# Fitting a nanobody to an Asp23/Gls24 protein

A lone phenylalanine sits among the aliphatic, polar and charged side chains of a strand-and-helix site on the Asp23/Gls24 family envelope stress response protein of *Caldisericum exile*. Nothing here was measured; all structures and binding outcomes are a model's predictions.

Target: MSKIILTIDALSSIIENVVLNIEGVKGLYGKSPVKCVFEDSIINVEVNVVARFDYDLRNLGNLIAETVKLEVENITPFKVSEIIVIFGDISYES

Starting nanobody: DVQLVESGGGLVQPGGSLRLSCAASGRTSSIYAMGWFRQAPGKAREFVVAITELGTTIDAVSLEGRFTISRDNAKNTVYLQINSLRPEDTAVYYCASNRGRLIGRPGDPDNYDYWGQGTLVTVSS

The predicted pose of the binder on its target:
Amino acid sequence: MSKIILTIDALSSIIENVVLNIEGVKGLYGKSPVKCVFEDSIINVEVNVVARFDYDLRNLGNLIAETVKLEVENITPFKVSEIIVIFGDISYES
Amino acid sequence: DVQLVESGGGLVQPGGSLRLSCAASGRTSSIYAMGWFRQAPGKAREFVVAITELGTTIDAVSLEGRFTISRDNAKNTVYLQINSLRPEDTAVYYCASNRGRLIGRPGDPDNYDYWGQGTLVTVSS
């Protein structure tokens, strides 16, 4: 019988992959595009992404937030309290 | 509602430095980002820098890192350190805050919900 230990770095990597698979996301922005803060059994997440130019950023931002919340709460026993979505850049490549 | 009050503007010489402050009061628990914009006469408002509640800073690329934001959470205050001042930095500097978890494009003024009255920075020769 074994236990799996999920580090903040591992969680950040999972979030990066989740976000990169969302249609309308062309990439991650910056050198630390995901920040996770864990406190009192609550996780707060910030993601910074490059959006495709022809997407509605409000709708895309809500989709990113909902997707990250669902995935984090599915793989951890903890609740996500806040998710901040930043659109650091826009890509003109489809 | 949130009130933002800027201070620290004034007359400085080229090559000098200046530190602006923006104190937030009111419903500050709803602030997710704070930032600085500037507007020179006859020009559009230009994004300078922002900082999120989790400490991430977003800089305008065109300003070459001469502008540094910091935050004092205990005082609900952000600071703008301006270094190597140039005559083209002459502008009214505005503090702004975003209360939504979706920050959008940090450089788009329409994504900021509250604005201060501005503080004038004049760089003379």

Numbering is sequential along each chain. Each candidate mutates the parent sequence, meaning the best nanobody so far.

## 1. R99V

The binder's Arg99, in CDR3, has no lasting contact with the target. Can R99V matter?

Prediction: The candidate is expected to be a stronger binder and becomes the parent sequence. Val99 makes no steady contact either, so contacts do not explain the gain.

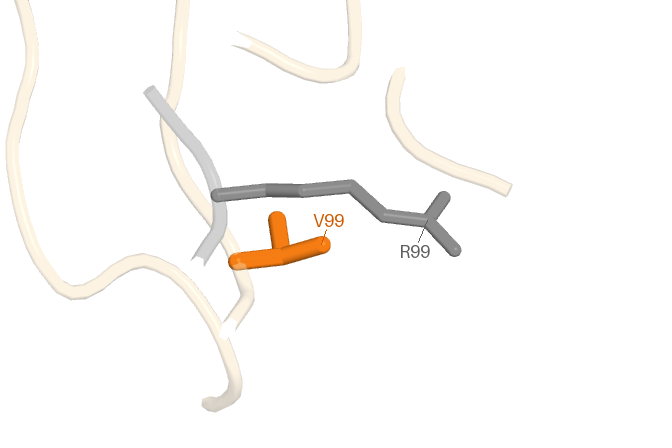
R99V has no target residue near enough to draw; close-ups show old side chains gray, new ones orange and target residues blue. These views use one predicted model apiece and draw its polar contacts as dashes; a bond that most other predictions lack is treated as absent in the text.

## 2. L54Y/T56N/I103L

In CDR2, Leu54 rests against target Lys35, Val37 and Asn44 through Glu46, while Thr56 hydrogen-bonds to Lys35 and Glu46. CDR3's Ile103 covers target Ile84 through Ile86. What follows from L54Y/T56N/I103L?

Prediction: A much weaker binder is expected. It cannot be placed reliably on the target, and this candidate alone singles out no mutation.

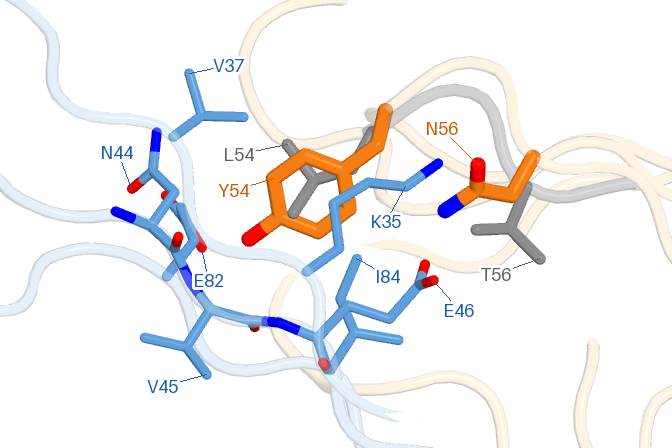
L54Y and T56N, overlaid on the parent's pose, near target Lys35, Asn44 and Glu46.

## 3. L54Y

Leu54 also bonds through its backbone to target Lys35. How does L54Y fare alone?

Prediction: This is expected to be a weaker binder. Its placement is uncertain; tyrosine's size or hydroxyl may suit this patch poorly.

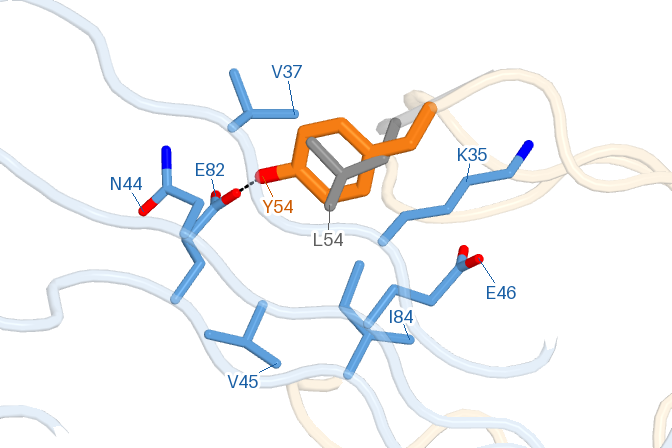
L54Y beside target Val37, Asn44 and Glu46.

## 4. L102A/R105K/P106G

In CDR3, Leu102 touches target Gly61 and Val85, Arg105 touches Leu57 and Ile90, and Pro106 touches Ile86. What does L102A/R105K/P106G do?

Prediction: Binding is expected to be far weaker. No dependable arrangement emerges; lost nonpolar surface and a looser loop could both contribute.

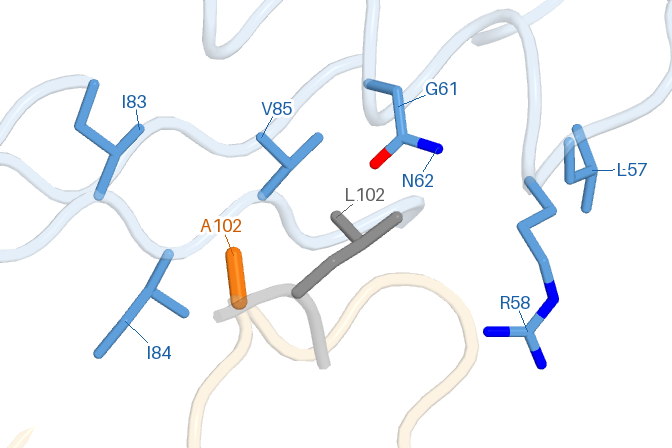
L102A, overlaid on the parent's pose, near target Arg58, Gly61 and Val85.

## 5. T56N

Thr56 hydrogen-bonds to target Lys35 and Glu46. What happens with only T56N?

Prediction: The expected result is a much weaker binder. Its contacts are unresolved, but the longer amide may not reproduce threonine's bonds in this parent.

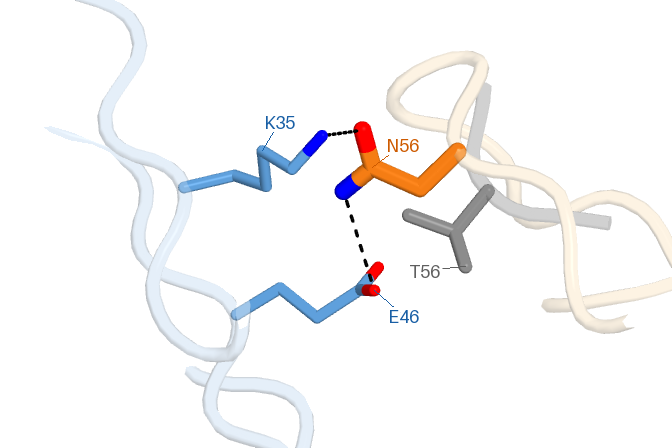
T56N beside target Lys35 and Glu46.

## 6. P106S

Pro106 leans on target Ile86. How does P106S compare?

Prediction: Serine is expected to give a far weaker binder. The complex is poorly defined, perhaps because proline's ring supplies both nonpolar contact and loop rigidity.

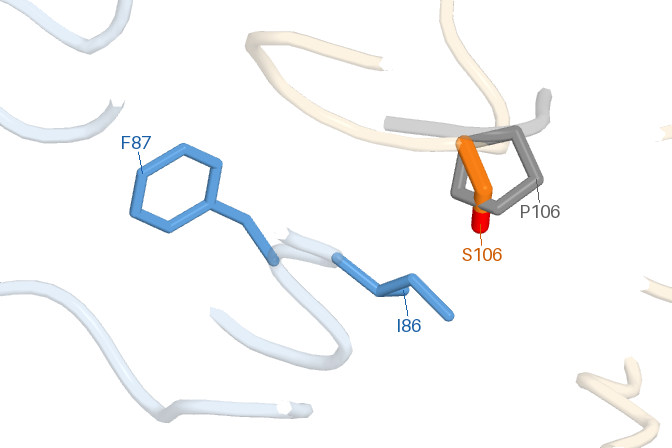
P106S near target Ile86 and Phe87.

## 7. L102I

Leu102 meets Gly61 on the target's helix and Val85 on its strand. Does L102I change anything?

Prediction: Binding is expected to be about equal, and the parent sequence stays. Ile102 adds contact with target Phe87, Leu54 reaches target Ile84, and Ile103 gains a backbone bond to target Val85, all without evident benefit.

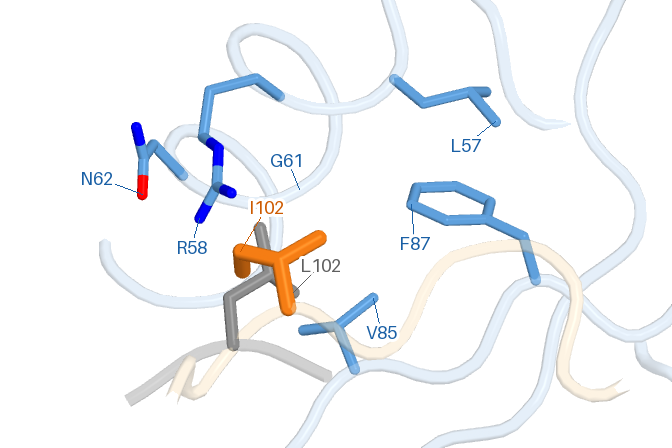
L102I among target Gly61, Val85 and Phe87.

## 8. I58W

CDR2's Ile58 only grazes target Ile86. What comes of I58W?

Prediction: A weaker binder is expected. No reliable placement is found; the bulky indole may crowd the interface edge.

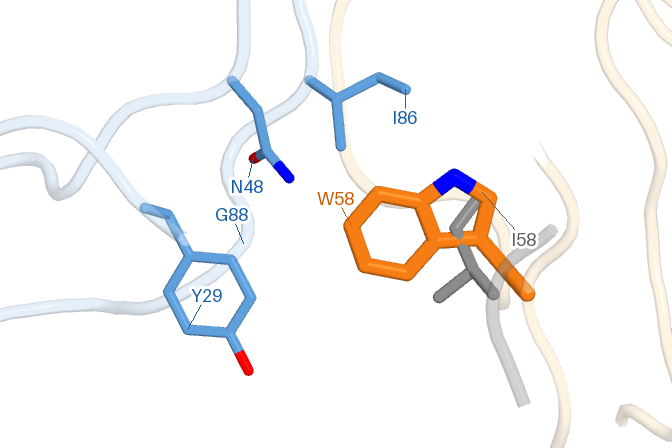
I58W near target Tyr29, Asn48 and Ile86.

## 9. T56N/L102I

Thr56 bonds to target Lys35 and Glu46, and Leu102 contacts target Gly61 and Val85. How does T56N/L102I fare?

Prediction: The pair is expected to make a much weaker binder. Its position is uncertain, and the single mutations suggest Asn56 is responsible.

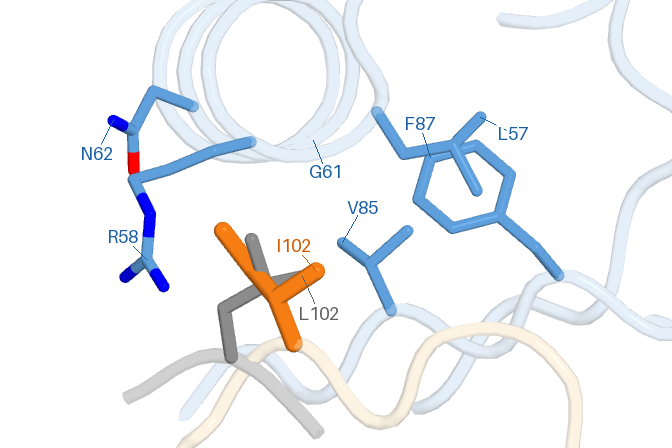
L102I near target Arg58, Gly61 and Phe87.

## 10. T56N/L102I/G104I

CDR3's Gly104 forms backbone hydrogen bonds with target Val85 and Phe87. What if it changes along with the previous pair, in T56N/L102I/G104I?

Prediction: This candidate is expected to be a much stronger binder and becomes the parent sequence. Ile104 gives up those bonds and takes over from Arg105 against target Leu57. Asn56 bonds to target Glu46, Ile102 meets target Arg58, Gly61 and Phe87, and Arg101 gains target Asn62 and Ala65.

Only G104I separates this from candidate 9, so it earns the credit in this background. Its hydrophobic side chain probably anchors the loop against the helix.

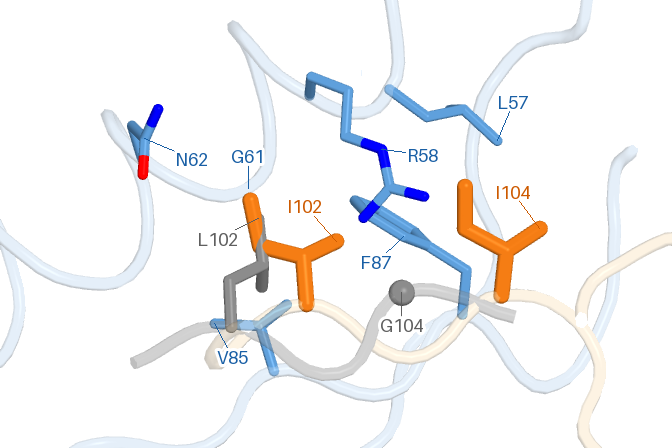
L102I and G104I near target Leu57, Arg58, Gly61 and Phe87.

## 11. E53R

CDR2's Glu53 lies close to target Glu82. What is the effect of E53R?

Prediction: A stronger binder is expected, and the mutation is kept. Arg53 forms a salt bridge with Glu82, plausibly turning repulsion into attraction.

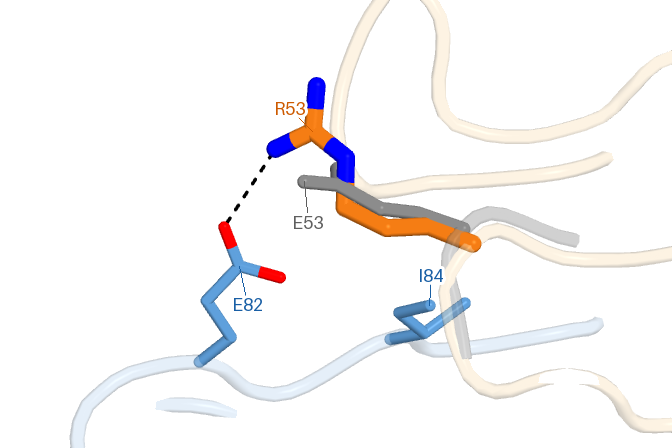
E53R beside target Glu82 and Ile84.

## 12. L54F/I102V

Leu54 now touches target Asn44 through Glu46 and Ile84; Ile102 touches target Arg58, Gly61, Asn62 and Phe87. Where does L54F/I102V lead?

Prediction: The pair is expected to give a stronger binder, and both mutations carry forward. Phe54 adds contact with target Glu82. Val102 keeps Gly61 and Phe87 and makes a backbone hydrogen bond to Arg58. The flat ring may cover the strands better, though neither mutation is tested alone.

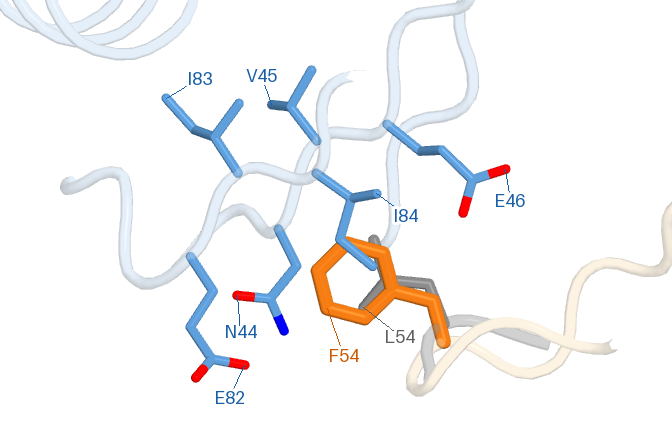
L54F against target Asn44, Glu46, Glu82 and Ile84.

## 13. F54L/R105G

Phe54 spans target Asn44 through Glu46, Glu82 and Ile84. Arg105 touches target Ile90 and pairs with Phe87's backbone. What about F54L/R105G?

Prediction: The candidate is expected to be a weaker binder. Leu54 loses Glu82, while Gly105 keeps the backbone bond but loses Ile90. Either loss could matter.

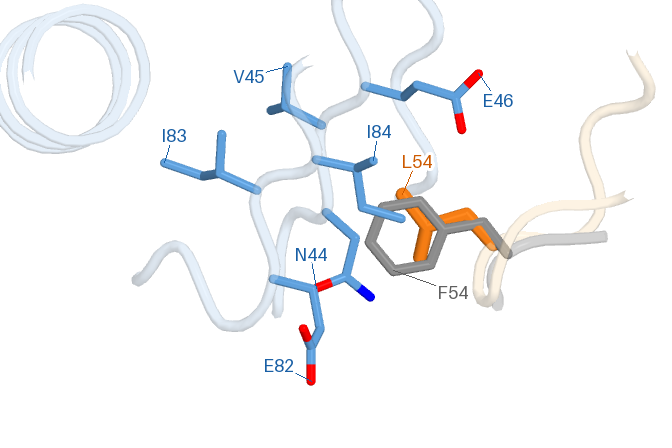
F54L near target Glu46, Glu82 and Ile84.

## 14. F54W/I104V

Phe54 lies across the target's strands, and Ile104 meets target Leu57. How does F54W/I104V compare?

Prediction: Much weaker binding is expected. Trp54 gains hydrogen bonds to target Glu46 and Glu82, and Val104 still reaches Leu57, but Asn56 stops resting on target Lys35 and Glu46. The indole may displace its neighbour, or valine may bury less surface.

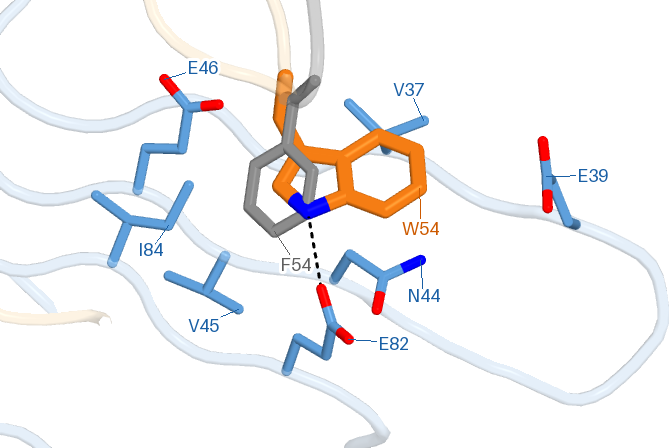
F54W among target Val37, Glu46, Glu82 and Ile84.

## 15. V102A/I103L

Val102 contacts target Arg58, Gly61 and Phe87. Ile103 covers target Ile84 and Ile86, with backbone bonds to Val85 and Phe87. What does V102A/I103L bring?

Prediction: It is expected to be a far weaker binder. No trustworthy complex results, possibly because both mutations remove beta-branched residues, which favor strand geometry.

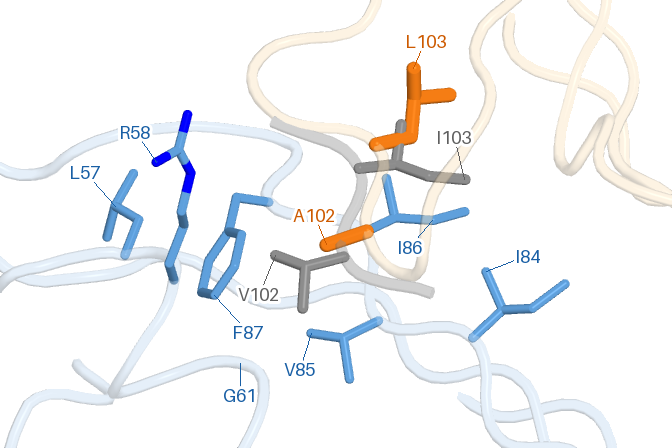
V102A and I103L near target Gly61 and Ile84 through Phe87.

## 16. T52K

CDR2's Thr52 touches and hydrogen-bonds to target Glu46. Does T52K shift the balance?

Prediction: A comparable binder is expected, so the parent sequence stands. Lys52 forms a salt bridge with Glu46, as does binder Asp113 with target Arg58, but Asn56 loses its contacts. These changes may cancel.

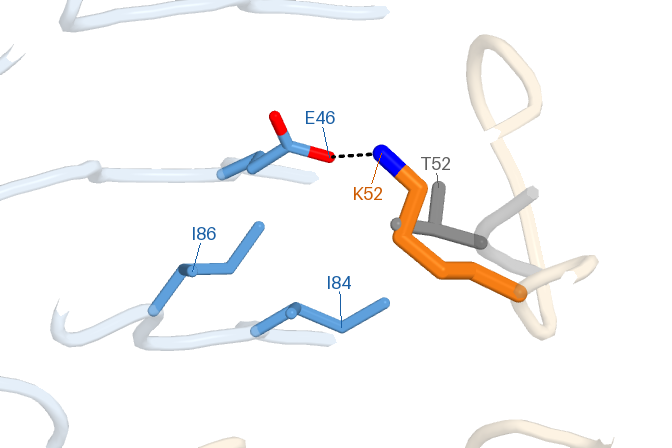
T52K near target Glu46, Ile84 and Ile86.

## What this target wants

Candidate 12 is best overall and is expected to be a much stronger binder than the start. It carries E53R/L54F/T56N/R99V/L102V/G104I.

Final nanobody: DVQLVESGGGLVQPGGSLRLSCAASGRTSSIYAMGWFRQAPGKAREFVVAITRFGNTIDAVSLEGRFTISRDNAKNTVYLQINSLRPEDTAVYYCASNVGRVIIRPGDPDNYDYWGQGTLVTVSS

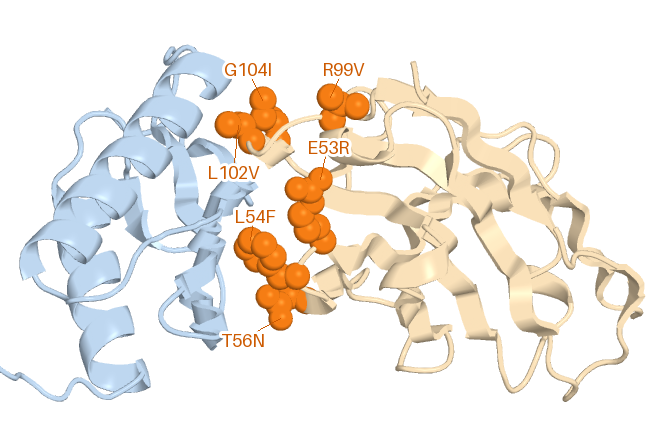
The final complex, with the target pale blue, the binder pale orange and mutated side chains as orange spheres.

The predictions favor a CDR3 whose backbone pairs with target Val85 and Phe87. Along it, they favor a branched aliphatic residue at 102, Ile103 over target Ile84 and Ile86, Ile104 against target Leu57, and Pro106 against target Ile86. In the final model, Arg101 also forms a salt bridge with target Glu66, and Arg105 reaches target Ile90. Valine is preferred to arginine at binder position 99, for unclear reasons.

In CDR2, they favor a positive charge at 53 facing target Glu82, phenylalanine at 54 (tested only with Val102), and polar residues at 52 and 56 for target Glu46. They disfavor Tyr54, Trp58, Ser106, and Asn56 without Ile104, along with the combinations containing Trp54, Ala102, Leu103 or Gly105.